The target is a bacterial iron-sulfur cluster assembly accessory protein.

Target sequence: MIKLTEDAAKQITAQIKASGTETDPLRIAVTQHASHKGFQYLMGFDKQSDNDSLYDVRGIKIIIHNDLLDIVNGMEVDFVEIDGEENQFIFKNPNDPNYKAATE

Starting nanobody, numbered sequentially along the chain: EVQLQASGGGLVQAGGSLRLSCAASRSFFSILNFGWYRQAPGKQRELVASITSYGTTNYPDSVKGRFAISRDNAENTVYLQMNSLKPEDTAVYYCNTKAPFSPEFWGQGTQVTVSS

A model of the two together, with the target as the first chain:
């Protein structure tokens, strides 16, 4: 199913506290790139609907639209520094055509 | 990818009103936060209104009470109602969007000119 690293979960929790956000679940959504294979990822808080599945991951409630479940299965969300920039969320999704586990 | 199109600018006399629109061309509009910014020649871009996915709004003192941001999730559109316009409101107005955990996306600007 979907996983969060400890760093991702800590950042999300901090964001909930900083924004005063209600207890609405975190929506994770995936769309296809218009001109490349691979996916674009969006995250934000939203209300659950009948077409969503709800998960508890490291104490965070996550909703995924039912049509996306196969596309995100096995995905891990991390929060890491990239190329000396500020930390950002990355989506390690084995179902993403552009995702390749590092040869490391 | 999220794409934004700002429109509704134009020439208006002081004391007049304009309504700007920012249409988003993507699904999941409901999780996005939106902002309107403006930039006059030789000045820094400044925020003039913001609205969260929960509908919480914020304004700087320079426009508070005169500008109102709103969103229509069914139309995937954000609006900026500008009332009691002054010549100092003359600027290019931009909309942007953020998801809480994603980078900003910016639209093209629309020119607003307020004549005295």
């Amino acid at each position: 199913m979907i996983k969060l690293t400890e760093d991702a979960a800590k950042q999300i929790t901090a964001q909930i506290k900083a924004s005063g956000t209600e207890t609405d679940p975190l929506r994770i959504a995936v769309t296809q790139h218009a001109s490349h294979k691979g996916f674009q990822y969006l995250m934000g808080f939203d209300k659950q609907s009948d077409n969503d599945s709800l998960y508890d991951v490291r104490g965070i409630k996550i909703i995924i639209h039912n049509d996306l479940l196969d596309i995100v299965n096995g995905m891990e969300v991390d929060f890491v520094e990239i190329d000396g920039e500020e930390n950002q969320f990355i989506f390690k999704n084995p179902n993403d055509p552009n995702y390749k586990a590092a040869t490391e | 990818e999220v794409q934004l199109q700002a429109s509704g600018g134009g020439l208006v006399q002081a004391g007049g009103s304009l309504r700007l629109s920012c249409a988003a061309s993507r699904s999941f509009f409901s999780i996005l936060n939106f902002g309107w910014y403006r930039q006059a020649p030789g000045k820094q871009r400044e925020l003039v209104a913001s609205i969260t996915s929960y509908g919480t709004t914020n304004y700087p003192d320079s426009v508070k009470g005169r500008f109102a941001i709103s969103r229509d999730n069914a139309e995937n559109t954000v609006y900026l109602q500008m009332n009691s316009l002054k010549p100092e409101d003359t600027a290019v107005y931009y909309c942007n969007t953020k998801a809480p955990f994603s980078p900003e996306f910016w639209g093209q600007g629309t020119q607003v000119t307020v004549s005295s």

All structures and binding outcomes described here are computed predictions, not measurements.

The first round changes serine 30 to glutamate and isoleucine 31 to glutamine in the binder's CDR1 loop. The variant ranks worse than the starting design. Both substitutions make the loop more polar, but neither design has a reliable placement on the target, so contacts cannot explain the difference. The starting design is retained.

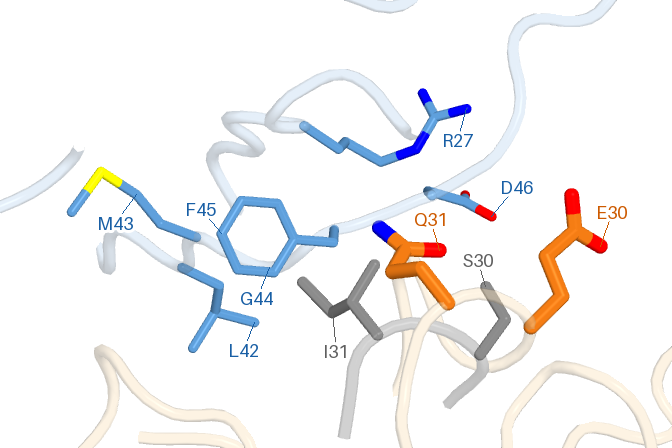
Binder Glu30 and Gln31 are shown with target Arg27, Leu42 and Met43 to Asp46, with old side chains in gray, new ones in orange and target residues in blue. Throughout, dashed lines are the polar contacts of just the one model drawn; the text follows the consensus of the predictions, so the two can differ.

Round 2 changes arginine 26 to glutamine in CDR1 and phenylalanine 101 to glycine in CDR3. This pair is predicted to weaken binding and is discarded. It removes a positive charge and an aromatic ring, but with the binding geometry still uncertain, neither loss can be tied to a target residue.

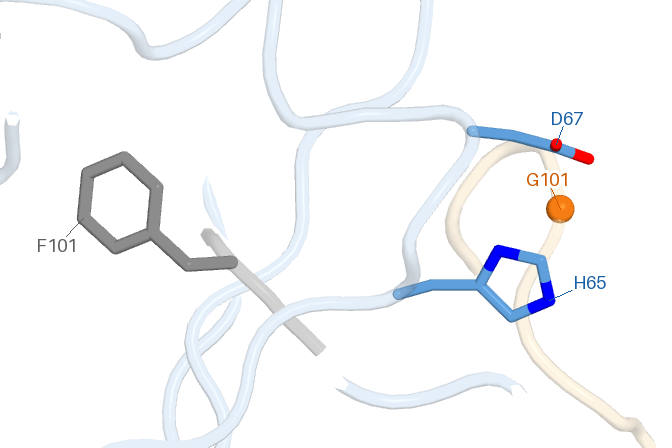
Phenylalanine 101 to glycine is shown near target His65 and Asp67, with the old binder superimposed on the new pose.

In round 3, proline 100 to leucine in CDR3 leaves predicted affinity about the same. Leucine offers a larger hydrophobic side chain and a backbone NH, yet the binder still finds no well-defined position. The starting design remains the best design so far.

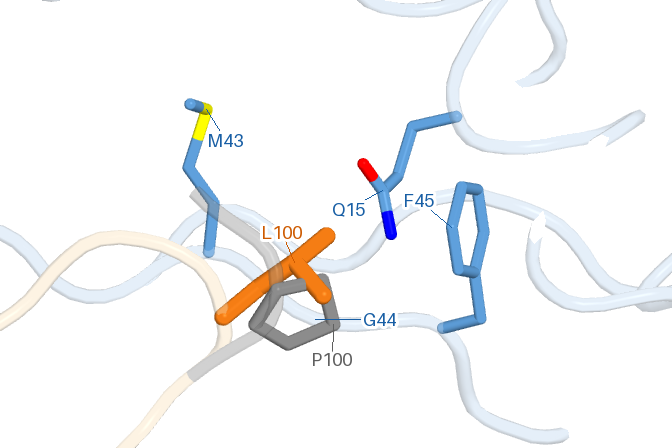
Proline 100 to leucine is shown with target Gln15, Met43, Gly44 and Phe45.

Round 4 changes serine 53 to arginine and tyrosine 54 to lysine, both in CDR2. Predicted affinity increases, and a credible complex appears. Binder Arg53 forms salt bridges with target Glu22 and Asp24, hydrogen bonds to the backbone of target Phe45 and packs against that residue. Binder Lys54 only grazes target Glu22. Positive charge plausibly suits this acidic loop, and the contacts point toward the arginine, although this round does not separate the substitutions. Both are carried forward.

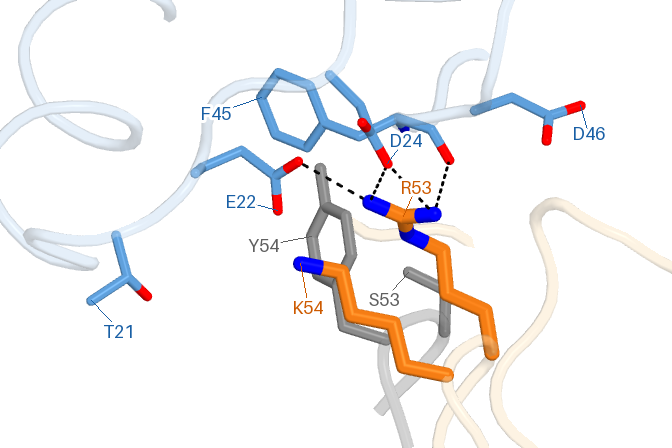
Binder Arg53 and Lys54 replace serine and tyrosine near target Thr21, Glu22, Asp24, Phe45 and Asp46.

Round 5 combines arginine 53 to methionine with proline 100 to aspartate. The variant ranks far worse and is dropped. The model no longer places the binder with confidence. Methionine is long but cannot reproduce the salt bridges to target Glu22 and Asp24, while aspartate brings a charge to where proline lay against target Gly44. Either could contribute.

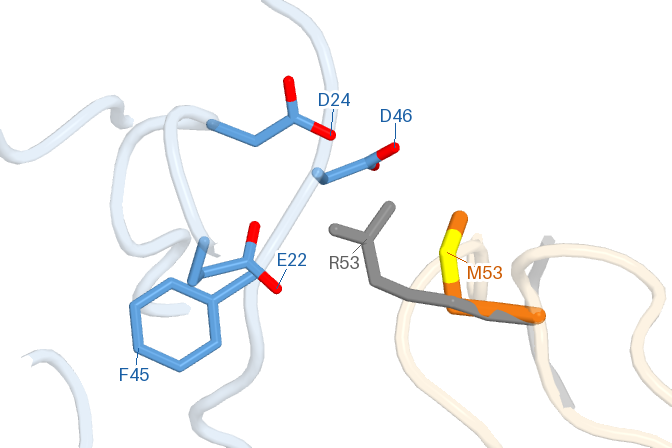
Arginine 53 to methionine is shown with target Glu22, Asp24, Phe45 and Asp46, with the variant superimposed on the earlier pose.

Arginine 53 to glutamate is the only substitution in round 6. It is predicted to weaken binding, and the pose again becomes uncertain. Reversing the charge removes the partner of target Glu22 and Asp24 and probably repels them. The binder keeps Arg53.

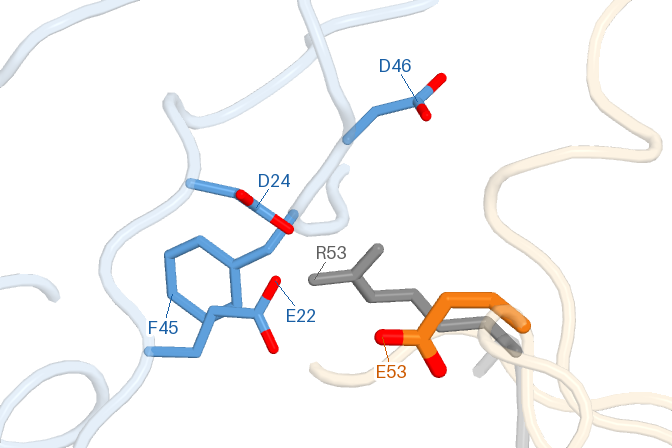
Arginine 53 to glutamate is shown with target Glu22, Asp24, Phe45 and Asp46.

Round 7 pairs arginine 26 to tyrosine with arginine 53 to aspartate. The result is inferior by the score, and neither is kept. No dependable pose remains. Binder Arg26 had only marginal contact with target Thr31, so placing an acid at position 53, as in the previous round, is the likelier cause.

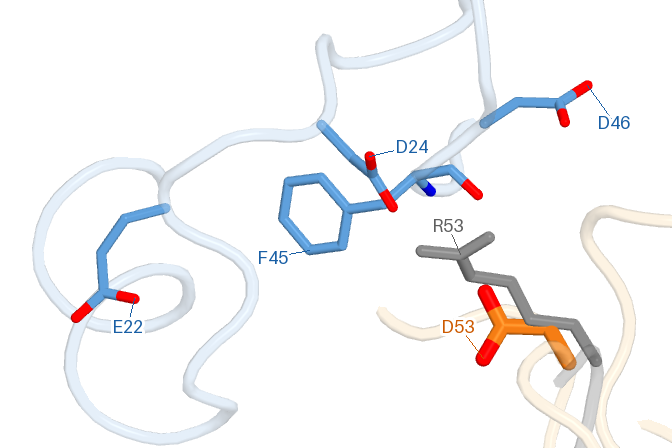
Arginine 53 to aspartate is shown with target Glu22, Asp24, Phe45 and Asp46.

In round 8, phenylalanine 28 to tyrosine in CDR1 accompanies lysine 54 to arginine. Predicted affinity is essentially unchanged. Binder Phe28 packs against target Ala29, Leu42 and Leu68, whereas tyrosine rests on Arg27 and Ala29. Binder Arg54 turns a glancing contact with target Glu22 into a salt bridge. These changes may offset each other, or each may matter little. The round 4 design remains the best design so far.

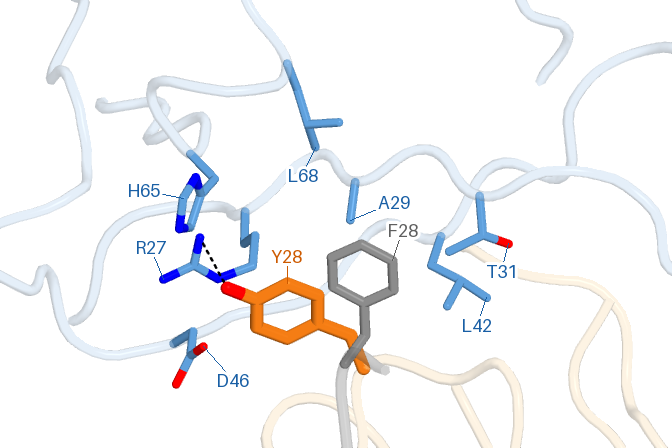
Phenylalanine 28 to tyrosine is shown with target Arg27, Ala29, Thr31, Leu42, Asp46, His65 and Leu68.

Round 9 changes phenylalanine 28 to tyrosine together with proline 100 to isoleucine. The pair is predicted to strengthen binding. Binder Tyr28 packs on target Arg27 and Ala29, giving up Leu42 and Leu68, and hydrogen bonds to Arg27. Binder Ile100 reaches target Gln15 and Phe45, where proline contacted Gly44. A branched hydrocarbon suits the Phe45 ring and may be the more useful change, though neither is tested alone here. Both are adopted.

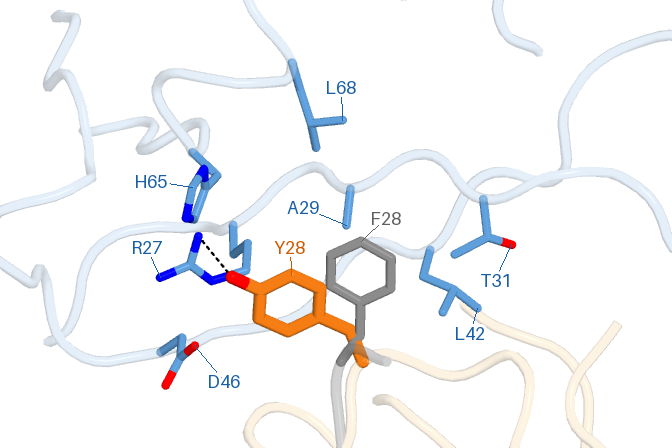
Binder Tyr28 replaces phenylalanine near target Arg27, Ala29, Thr31, Leu42, Asp46, His65 and Leu68.

With tyrosine 28 to proline in round 10, predicted affinity increases. Proline preserves the packing on target Arg27 and Ala29 but gives up the hydrogen bond. Elsewhere, binder Glu1 gains contact with target Ala34, and binder Ile31 loses contact with target Met43. Proline restricts the backbone and may hold CDR1 in a suitable shape, making a large ring unnecessary. This variant becomes the best design so far.

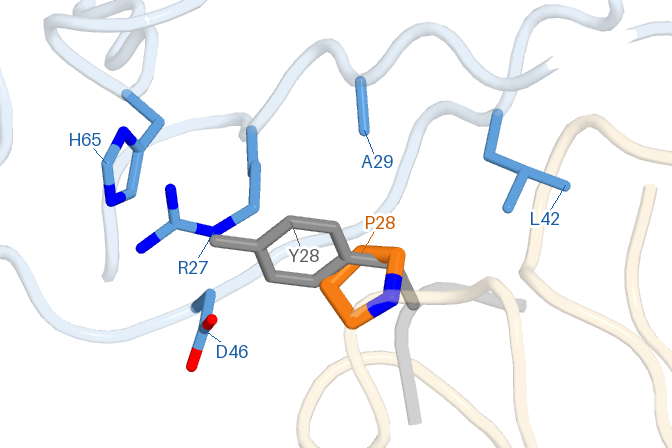
Tyrosine 28 to proline is shown with target Arg27, Ala29, Leu42, Asp46 and His65.

Round 11 introduces arginine 53 to threonine and isoleucine 100 to glycine. The variant is markedly inferior by the score and is set aside. Binder Thr53 makes no lasting contact with the target. Gly100 forms a main-chain hydrogen bond with target Met43 but has no side chain to cover Gln15 and Phe45. Binder Lys54 picks up a salt bridge to target Asp24, which apparently cannot offset the combined losses.

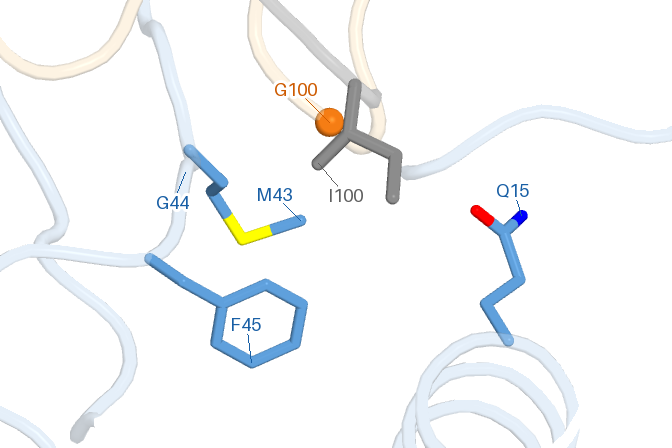
Isoleucine 100 to glycine is shown with target Gln15, Met43, Gly44 and Phe45.

In round 12, proline 28 to methionine is predicted to weaken binding substantially. Methionine keeps the contact with target Ala29 but exchanges Arg27 for Leu42, and binder Val2 gains a backbone hydrogen bond to target Gln40. These modest shifts do not account for so large a decline. Loss of proline's backbone constraint is a possible reason, and Pro28 stays.

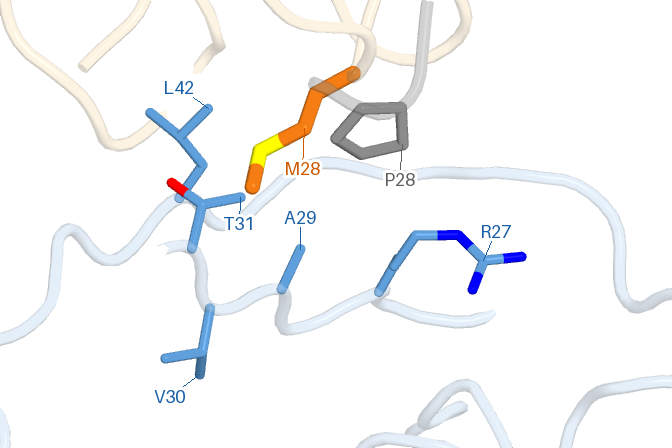
Proline 28 to methionine is shown with target Arg27, Ala29, Val30, Thr31 and Leu42.

Round 13 changes arginine 26 to glycine and alanine 99 to leucine. Predicted affinity decreases, so neither is retained. Binder Leu99 packs against target Leu42, whereas alanine only brushed Met43, and position 26 remains peripheral. At the binder's N-terminus, Val2 gains a backbone hydrogen bond to target Gln40, but Glu1 loses its backbone hydrogen bond to Thr31 and its packing on Gln40. Either a looser CDR1 or added bulk in CDR3 could cause this rearrangement.

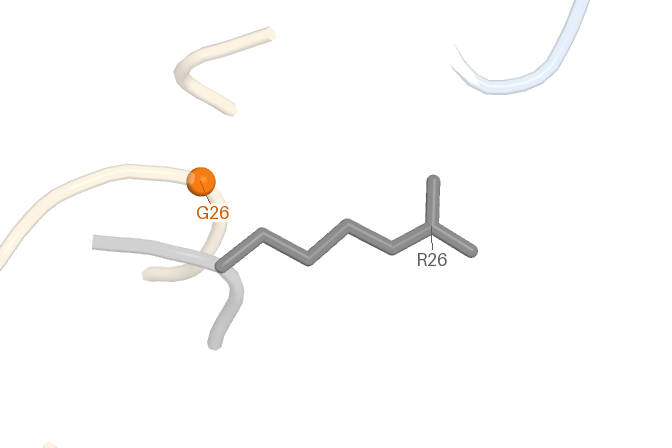
Arginine 26 to glycine is shown, with no target residue close enough to be drawn.

Arginine 53 to serine and isoleucine 100 to lysine make up round 14. The variant ranks much worse and is discarded. Binder Ser53 does not engage the target. Lys100 keeps the packing on target Gln15 and Phase45-side surface covered by isoleucine, and hydrogen bonds to Gln15 and the Met43 backbone. Binder Lys54 pairs with target Asp24, while CDR1 contacts shift and binder Phe101 loses target Ile12. Since position 100 stays well engaged, losing the arginine is the likelier cause.

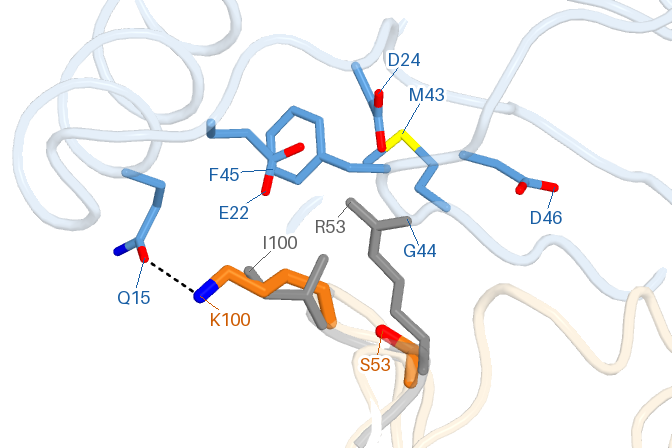
Binder Ser53 and Lys100 replace arginine and isoleucine near target Gln15, Glu22, Asp24 and Met43 to Asp46.

Round 15 changes arginine 53 to glycine and serine 102 to valine. Predicted affinity decreases sharply, and the pair is dropped. The binder's placement becomes unreliable. Glycine can supply none of the arginine's side-chain interactions, and whether valine would suit target Leu42, which binder Ser102 contacted, cannot be judged.

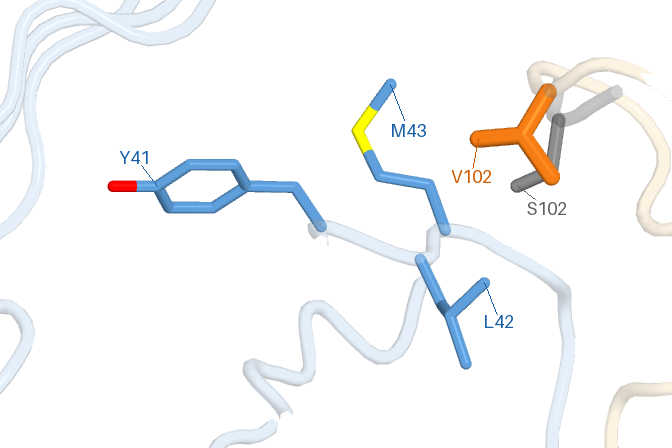
Serine 102 to valine is shown with target Tyr41, Leu42 and Met43.

In round 16, threonine 56 to serine in CDR2 ranks about level with the best design so far. Neither residue makes a persistent contact with the target, so removing a methyl group here is expected to matter little. Threonine is retained.

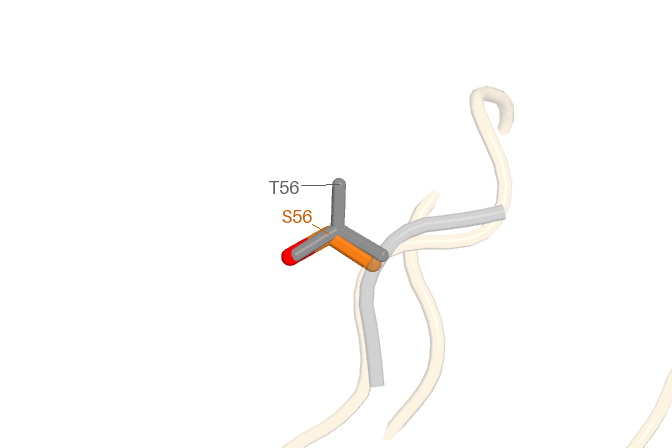
Threonine 56 to serine is shown, with no target residue within drawing range.

Round 17 makes the single substitution arginine 53 to serine. It is predicted to weaken binding greatly. The salt bridges to target Glu22 and Asp24 disappear, along with the hydrogen bond and packing at Phe45. New contacts from binder Val2, Pro28 and Ile31 to target Gln40, Leu42 and Met43, respectively, do not compensate. This round isolates the arginine's contribution and shows that its removal alone could explain the large decline in round 14. Arg53 is kept.

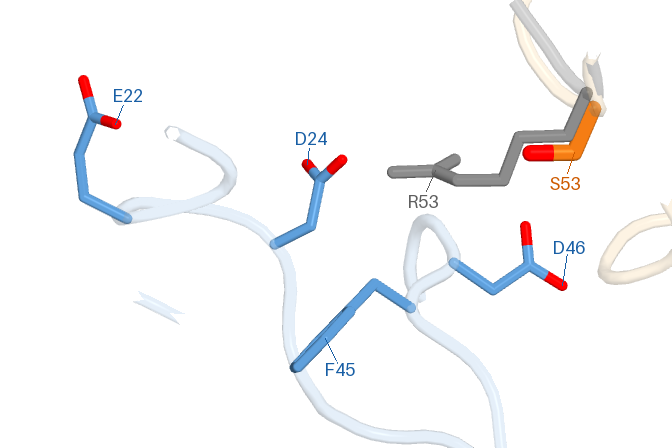
Arginine 53 to serine is shown with target Glu22, Asp24, Phe45 and Asp46.

Round 18 changes isoleucine 100 to leucine and glutamate 104 to threonine, both in CDR3. The variant is superior by the score and becomes the best design so far. Binder Leu100 retains target Gln15 and Phe45, adds packing on Gly44 and forms a main-chain hydrogen bond with Met43. Binder Ala99 gains contact with target Leu42 as Val2 loses it, and binder Phe101 leaves target Ile12 and Leu26. Leucine, which branches farther from the backbone, may let the loop sit closer to the target strand. Position 104 has no stable contact before or after, but removing its charge could also help. Leucine made no difference in round 3, so any benefit probably depends on the other changes.

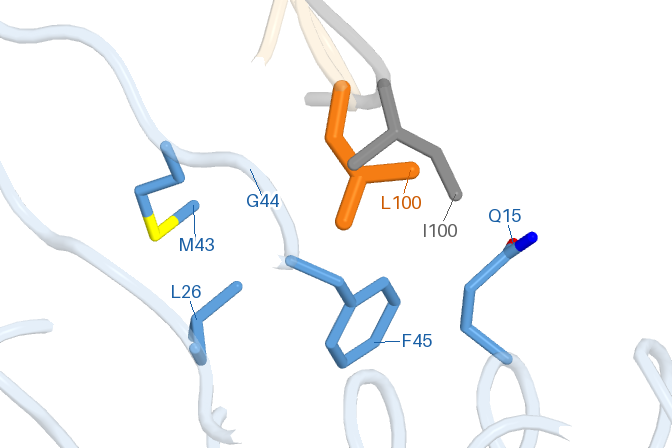
Isoleucine 100 to leucine is shown with target Gln15, Leu26, Met43, Gly44 and Phe45.

In round 19, isoleucine 31 to valine ranks far worse and is not adopted. Valine contacts the same target residues, Arg27, Gly44 and Asp46, but CDR3 rearranges. Binder Leu100 loses its backbone bond to target Met43 and its packing on Gly44, and Ala99 loses Leu42. Binder Phe101 takes over the bond to Met43 and regains Leu26, while Val2 returns to Leu42. Isoleucine's extra carbon may help seat the neighboring loop, although the contacts only partly explain the size of the effect.

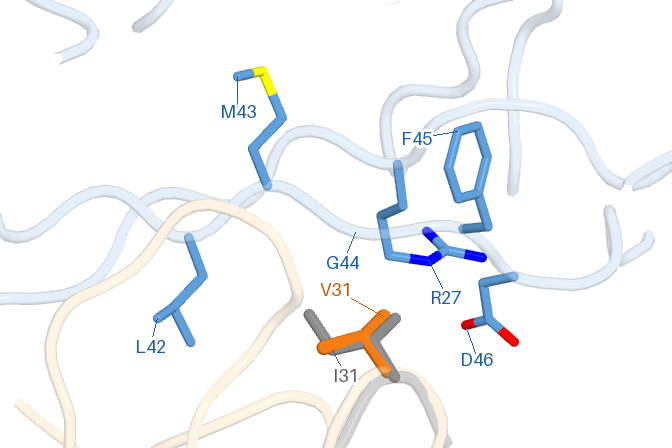
Isoleucine 31 to valine is shown with target Arg27, Leu42 and Met43 to Asp46.

The best design overall comes from round 18. It ranks far better than the start and has a confidently predicted interface. It carries phenylalanine 28 to proline, serine 53 to arginine, tyrosine 54 to lysine, proline 100 to leucine and glutamate 104 to threonine.

Final sequence: EVQLQASGGGLVQAGGSLRLSCAASRSPFSILNFGWYRQAPGKQRELVASITRKGTTNYPDSVKGRFAISRDNAENTVYLQMNSLKPEDTAVYYCNTKALFSPTFWGQGTQVTVSS

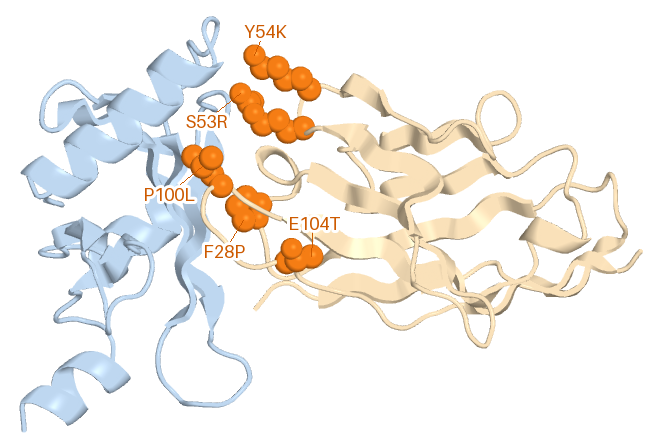
The final complex is shown with the target in pale blue, the binder in pale orange and side chains that differ from the start as orange spheres.

The predictions favor a binder that joins a charged anchor to close packing along the target strand from Leu42 to Phe45. The anchor is binder Arg53, which pairs with target Glu22 and Asp24 while engaging Phe45. In CDR3, they favor leucine at position 100, against target Gln15, Gly44 and Phe45, with its backbone bonded to Met43. Beside it, binder Phe101 covers target Gln15, Met43 and Phe89, and binder Ala99 and Phe105 meet Leu42. In CDR1, they favor a rigid proline at 28 against target Arg27 and Ala29, and isoleucine at 31 against Arg27, Gly44 and Asp46. Binder Ser30 hydrogen bonds to target Asp46 and binder Glu1 contacts target Thr31, Gln32 and Ala34, though neither is tested alone.

The predictions most consistently disfavor replacing Arg53, since every variant with an acidic or neutral residue there ranks worse. They also argue against flexible methionine at position 28 and the shorter valine at 31, and against assuming that an added salt bridge or hydrogen bond will make up for a lost anchor.